Editing a minibinder against an Ectothiorhodospira marina RNA-binding protein

The target is an RNA-binding protein from Ectothiorhodospira marina, or possibly one domain of it.

Target sequence: MTVQDTLTRYASGDSYLRVEVRALKLRGLFILVGTLLATMPTPQQIKHLRALAHDKKPVVSLGRHGLTDAVLEELDIALNHHELIKVKVGVGDRELRDQVVTQMCERSGAALVQRIGNIAILFRRNPEKPVVKLP

Starting binder sequence: QDLPSDIGKGIKLSAVANGKTVVIKAKLNGKEIMNEAFKISEPKSTKTRKLPDMTVILRVTDIKRKGNTVQVTFQMFIKAN

This is the structural model for those sequences.
């Protein structure tokens, strides 16, 4: 038995435009099948984000232990709350910093807005509670 | 035990993406029940999250990127423990 349920009313900002879902509920089991859409910042939006970030202070700092599970949790909380953050990457040399920044983006889903020395500027939309206005 | 009778009405899904990753979140009545990152280069994968009262399985069957948009085809299973 299949019950079709549409989640398009859950759209928040530009993070997802359309969700087509079908749902089935049996005793102790719920099945939801569908398609989610996610958008990435455009080049124009990245330029806007750089300008917004200019006066921000770092809210997450990575030490020599790099991107631990605890740091990743801290990063997730900061991105959910602020959407646009600066991260101080206080690890080794440039090559190690590049690897850590890549891992931060891959594991969190955040877009890299800019790198300045040991500072990484990250953006991740919170579609339920958007804070940053994008053009 | 059984799932709430109105579980479907309480579910909210969202996704965010960058050039390499899409992160999918699911909430039930405001409580996060799934939050997993998927590589766009690996379009078929499954993630499982065990909670005290339920197990949530998120199976991604396809990921397609077109420009600044990522489309994710998925199946989500929520089973009462």
């Amino acid at each position: 038995m299949t019950v079709q349920d549409t989640l398009t009313r859950y759209a928040s900002g530009d993070s997802y435009l359309r969700v087509e879902v079908r749902a089935l509920k049996l005793r102790g089991l719920f099945i939801l099948v569908g398609t989610l859409l996610a958008t990435m910042p455009t080049p124009q939006q990245i330029k806007h984000l750089r300008a917004l970030a200019h006066d921000k202070k770092p809210v997450v700092s990575l030490g020599r232990h790099g991107l631990t599970d605890a740091v990743l949790e801290e990063l997730d909380i900061a991105l959910n709350h602020h959407e646009l953050i600066k991260v101080k990457v206080g690890v080794g040399d440039r090559e190690l910093r590049d690897q850590v920044v890549t891992q931060m983006c891959e594991r969190s889903g955040a877009a890299l807005v800019q790198r300045i020395g040991n500072i990484a500027i990250l953006f991740r939309r919170n579609p339920e509670k958007p804070v940053v206005k994008l053009p | 035990q059984d799932l709430p009778s109105d579980i479907g009405k309480g579910i909210k899904l969202s996704a965010v993406a960058n050039g390499k990753t899409v992160v999918i979140k699911a909430k039930l009545n405001g409580k996060e029940i799934m939050n997993e990152a998927f590589k766009i280069s690996e379009p078929k994968s499954t993630k499982t999250r065990k909670l005290p009262d339920m197990t949530v399985i998120l199976r991604v069957t396809d990921i397609k990127r077109k420009g600044n948009t990522v489309q994710v085809t998925f199946q989500m299973f929520i089973k009462a423990n």

All structures and binding changes described here come from computer prediction, with nothing measured in a laboratory.

The first variant, Q71K, is predicted to be harmless. In the binder's sixth strand, Gln71 lies against the target's Thr35 and Leu37, and lysine does the same, probably because both have a long carbon stem. With nothing gained, the starting design remains the parent, the best design so far on which each variant is built.

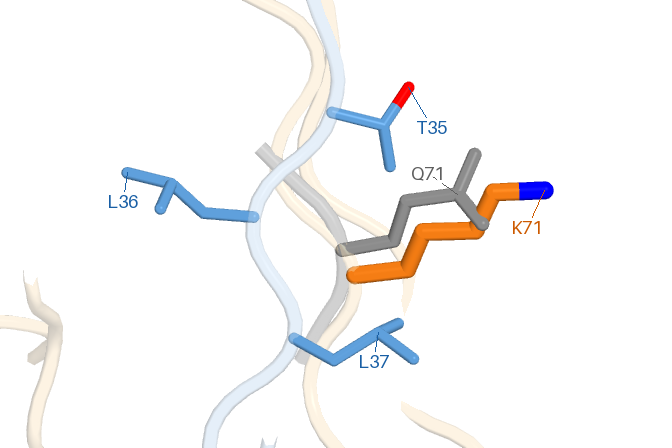
Q71K beside the target's Thr35, Leu36 and Leu37, with the old side chain gray, the new one orange and target residues blue. Here and below, any dashes link polar atoms that lie close in one sampled model; the text goes by what most predictions agree on, which may be fewer bonds.

With N18Q, predicted affinity falls sharply. The binder's loop residue Asn18 hydrogen-bonds to the target backbone at Cys105 and Ala110 and nestles against Gly109, Ala110 and Ala111. Glutamine keeps the Ala110 bond but merely rests against Cys105, and the snug packing disappears. One extra methylene seems to carry the amide too far for this site.

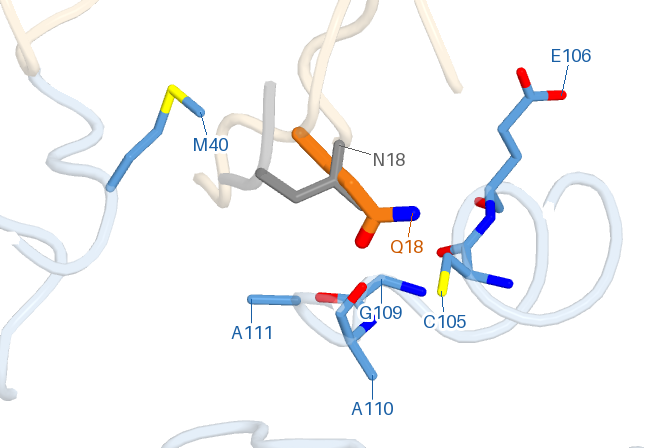
N18Q among the target's Cys105, Gly109, Ala110 and Ala111.

V23D/Q71N has a strongly negative predicted effect. Val23, in the binder's second strand, grazes the target's Ser108 and Gly109, whereas aspartate finds no stable partner. The shorter Asn71 only skims the target's Thr35 and Leu37, and binder Asn18 loses its bond to Cys105. Either edit could be responsible.

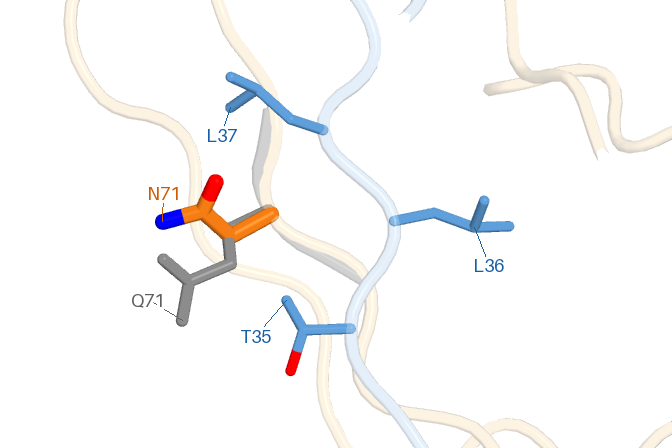
Q71N near the target's Thr35, Leu36 and Leu37, with the old binder superimposed on the new pose.

Q75D leaves predicted affinity about level. Gln75, in the binder's sixth strand, leans on the target's Val33, which aspartate hardly reaches. That contact appears to contribute little, and the parent stays.

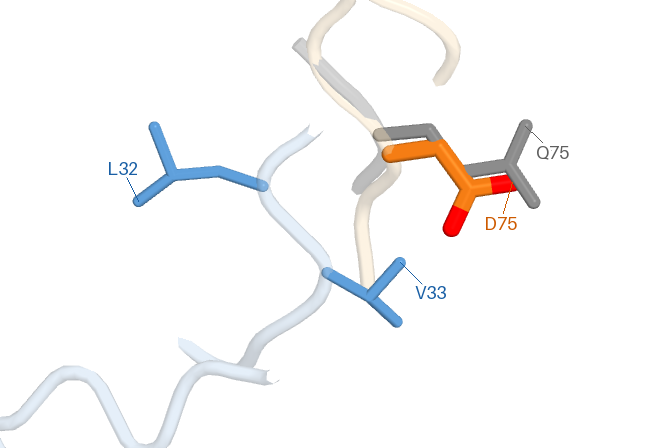
Q75D beside the target's Leu32 and Val33.

K12R/T21V is predicted to be helpful and becomes the parent. In the binder's first strand, position 12 stays only loosely near the target's Tyr10. In the second, valine gives up threonine's hydrogen bond to the backbone of the target's Glu106 and its contact with Gly109, but still rests against Glu106. Binder Phe74 also picks up the target's Val33. Valine favors strands, which may help, but neither edit can be credited alone.

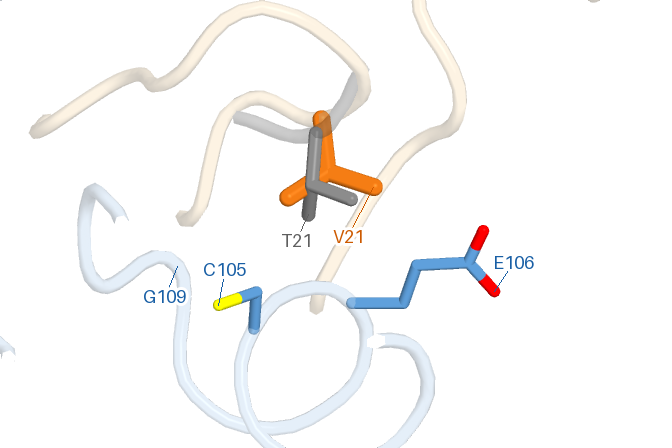
T21V near the target's Cys105, Glu106 and Gly109.

For K25R, the predicted effect is neutral. Lys25, in the binder's second strand, just brushes the target's Asn80. Arginine forms a salt bridge with the target's Asp76 but also sits near the positive Arg124, so attraction and repulsion may cancel. The edit is dropped.

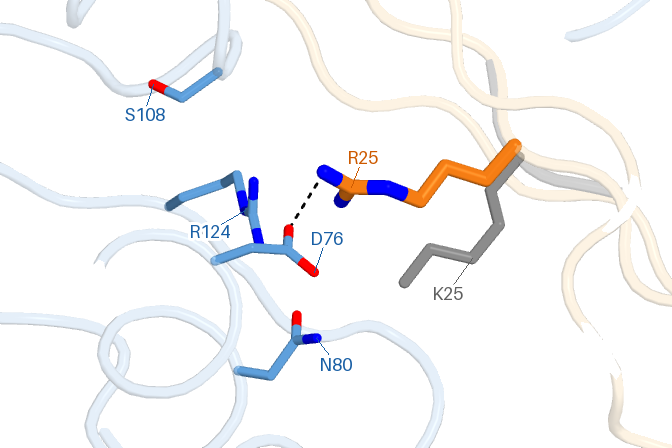
K25R among the target's Asp76, Asn80 and Arg124.

Predicted affinity rises with G19E, which joins the parent. Both glycine and glutamate at this binder loop position make only glancing contact with the target's Met40, and some packing elsewhere is lost. The contacts do not explain the gain, though replacing a flexible glycine might steady the loop that carries Asn18.

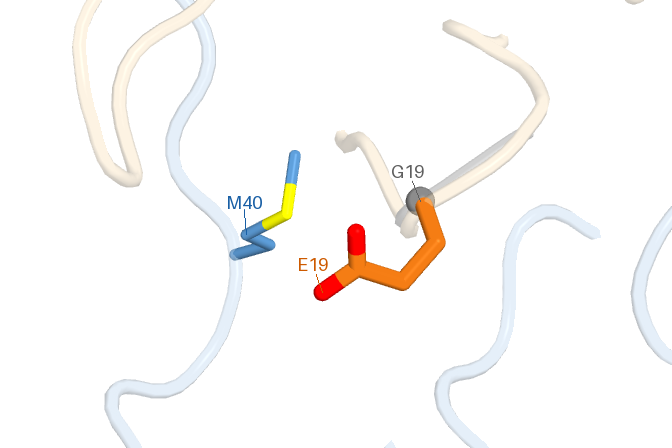
G19E beside the target's Met40.

A17D/Q75E is predicted to be very harmful. Ala17, in the binder's first strand, forms a backbone hydrogen bond with the target's Thr39. Aspartate presses against Ala38, Thr39 and Met40 without that bond, and the salt bridge from binder Lys20 to target Glu106 goes too. Glu75 retains the contact with the target's Val33. Since position 75 has already accepted an acid, Asp17 is the likelier cause.

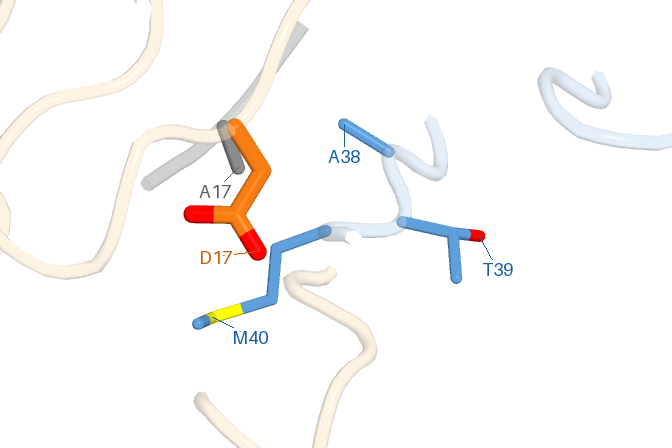
A17D against the target's Ala38, Thr39 and Met40.

S14H makes no real difference to predicted affinity. In the binder's first strand, histidine settles against the target's Pro127, which serine scarcely reaches. This extra contact with a target loop seems worth little, and the parent is unchanged.

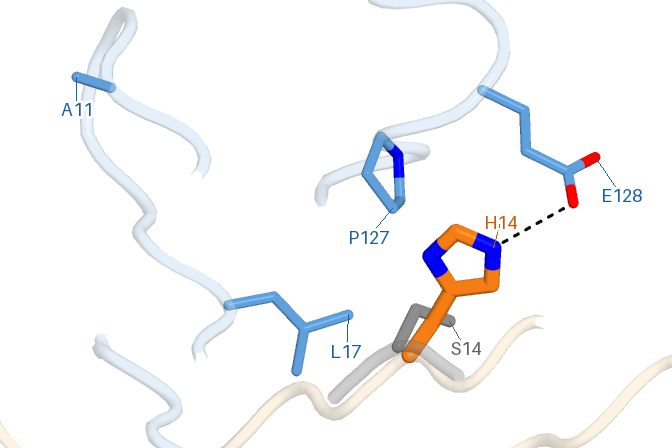
S14H near the target's Leu17, Pro127 and Glu128.

A17D/A80V brings a steep fall in predicted affinity. The binder shifts on the target, and Asp17 loses the backbone bond to the target's Thr39 with no lasting contact in its place. Val80, in the binder's sixth strand, preserves alanine's backbone bond with the target's Gly28. Both variants containing Asp17 fare badly, suggesting that an acid disrupts this strand pairing, although the edit is never tested alone.

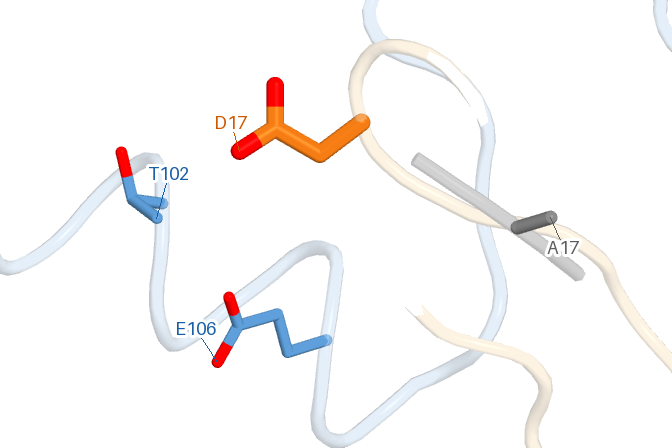
A17D with the target's Thr102 and Glu106, the old binder overlaid on the new pose.

The predicted effect of G8S/Q75M is negligible. Ser8, in a binder loop, sits more firmly against the target's Phe30 than glycine does, but binder Ile11 loses its contact with that ring. Met75 takes over glutamine's place on the target's Val33. The variant looks like an even trade and is set aside.

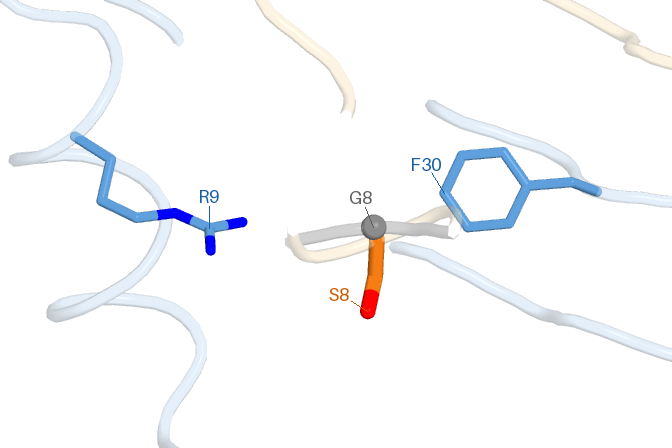
G8S near the target's Arg9 and Phe30.

V21R/K25L is predicted to be markedly harmful. Binder Arg21 keeps valine's contact with the target's Glu106 and adds a salt bridge to it. Leu25 removes a positive charge from beside the target's Arg124 but makes no persistent contact. Both changes look sensible electrostatically, so the contacts explain the loss poorly. One clue is that binder Asn18 no longer lies snugly against the target's Ala110.

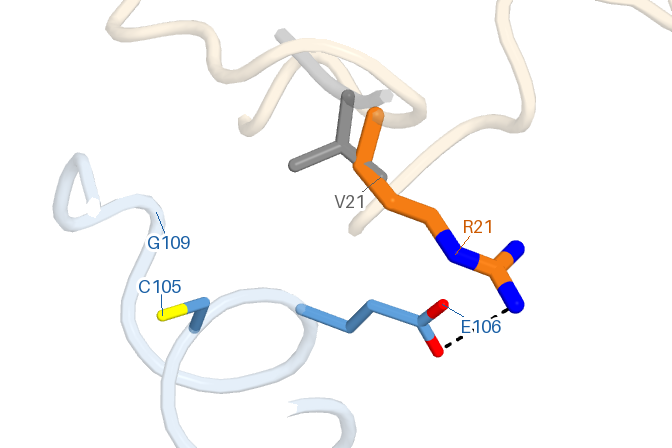
V21R beside the target's Cys105, Glu106 and Gly109.

Combining two earlier edits as S14H/Q71K is predicted to be harmless. Binder His14 again meets the target's Pro127, and Lys71 lies across Thr35 and Leu37 as glutamine does. Neutral separately, they offer no advantage together, and the parent stands.

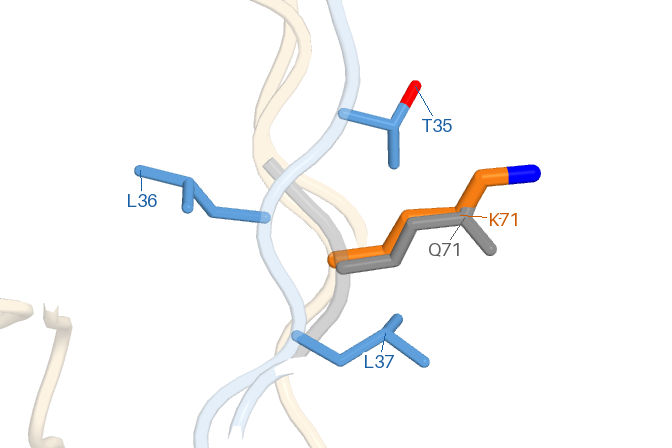
Q71K over the target's Thr35, Leu36 and Leu37.

With G8L/K79E, predicted affinity holds steady. Binder Leu8 reaches the target's Ala23 and Phe30, while binder Ile11 exchanges Phe30 for Leu32, so hydrophobic contact may simply be redistributed. Position 79, in the sixth strand, hardly meets the target's Gly28 and Leu29 with either charge. Neither edit is kept.

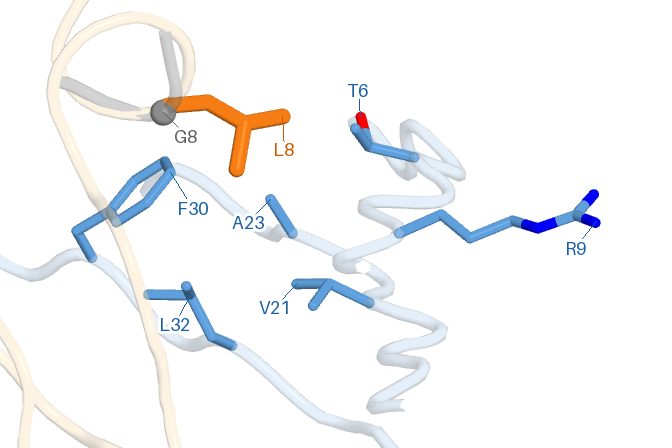
G8L near the target's Ala23, Phe30 and Leu32.

Q75W/A80L has essentially no predicted effect. Binder Trp75 covers the target's Ile31 as well as Val33, and Leu80 adds packing against Gly28 and Phe30 while keeping its backbone bond. Binder Leu3, however, loses its contacts with the target's Gly28 and Leu29, which may offset the additions. The parent is retained.

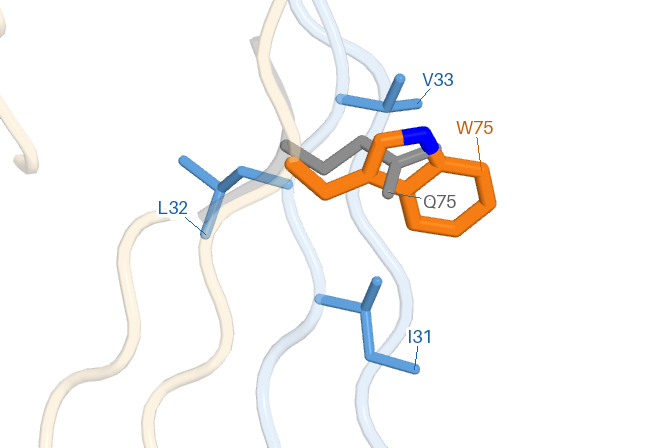
Q75W beside the target's Ile31, Leu32 and Val33.

M76G/A80S is predicted to be harmless, and it does not displace the parent. Binder Gly76 gives up methionine's packing against the target's Leu32 but preserves the backbone bond to it. Ser80 keeps its backbone bond with the target's Gly28 and adds another through its hydroxyl. Backbone pairing may matter more here than side-chain bulk.

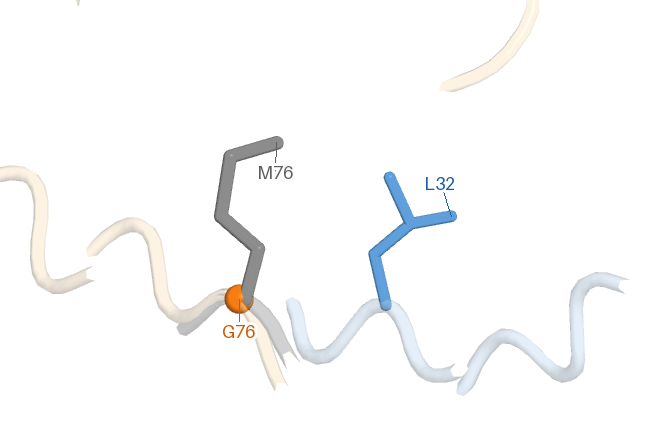
M76G beside the target's Leu32.

The best design overall carries K12R/G19E/T21V. It has a confidently modelled interface and higher predicted affinity than the start.

Final binder sequence: QDLPSDIGKGIRLSAVANEKVVVIKAKLNGKEIMNEAFKISEPKSTKTRKLPDMTVILRVTDIKRKGNTVQVTFQMFIKAN

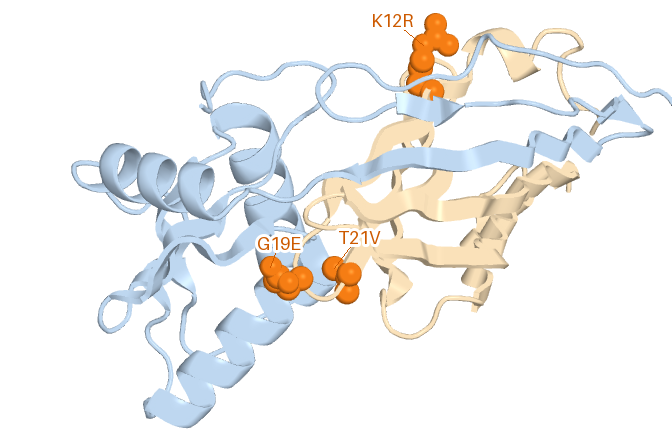
The final complex, with the target pale blue, the binder pale orange and side chains that differ from the start as orange spheres.

Against this target, the predictions favor a long strand pairing, in which binder residues 68 to 80 form backbone hydrogen bonds along target residues 28 to 40. Hydrophobic binder side chains accompany it, with Phe74 against Leu32 and Leu36, and Leu3 and Ile78 against Phe30, though these are never edited. Position 71 accepts a long side chain, glutamine or lysine. Positions 8, 14, 75 and 80 tolerate variety, but extra contacts there bring no predicted gain.

The more demanding region appears to be the binder's turn and flanking strands, from 17 to 25. The predictions favor small, uncharged Ala17 paired with the target's Thr39, and the short amide of Asn18 reaching the target backbone at Cys105 and Ala110. They also favor Glu19, and Val21 together with Arg12. They argue against glutamine at 18, aspartate at 17, and the combinations V23D/Q71N and V21R/K25L. Preserving the fit around Asn18 looks more valuable than adding a salt bridge nearby.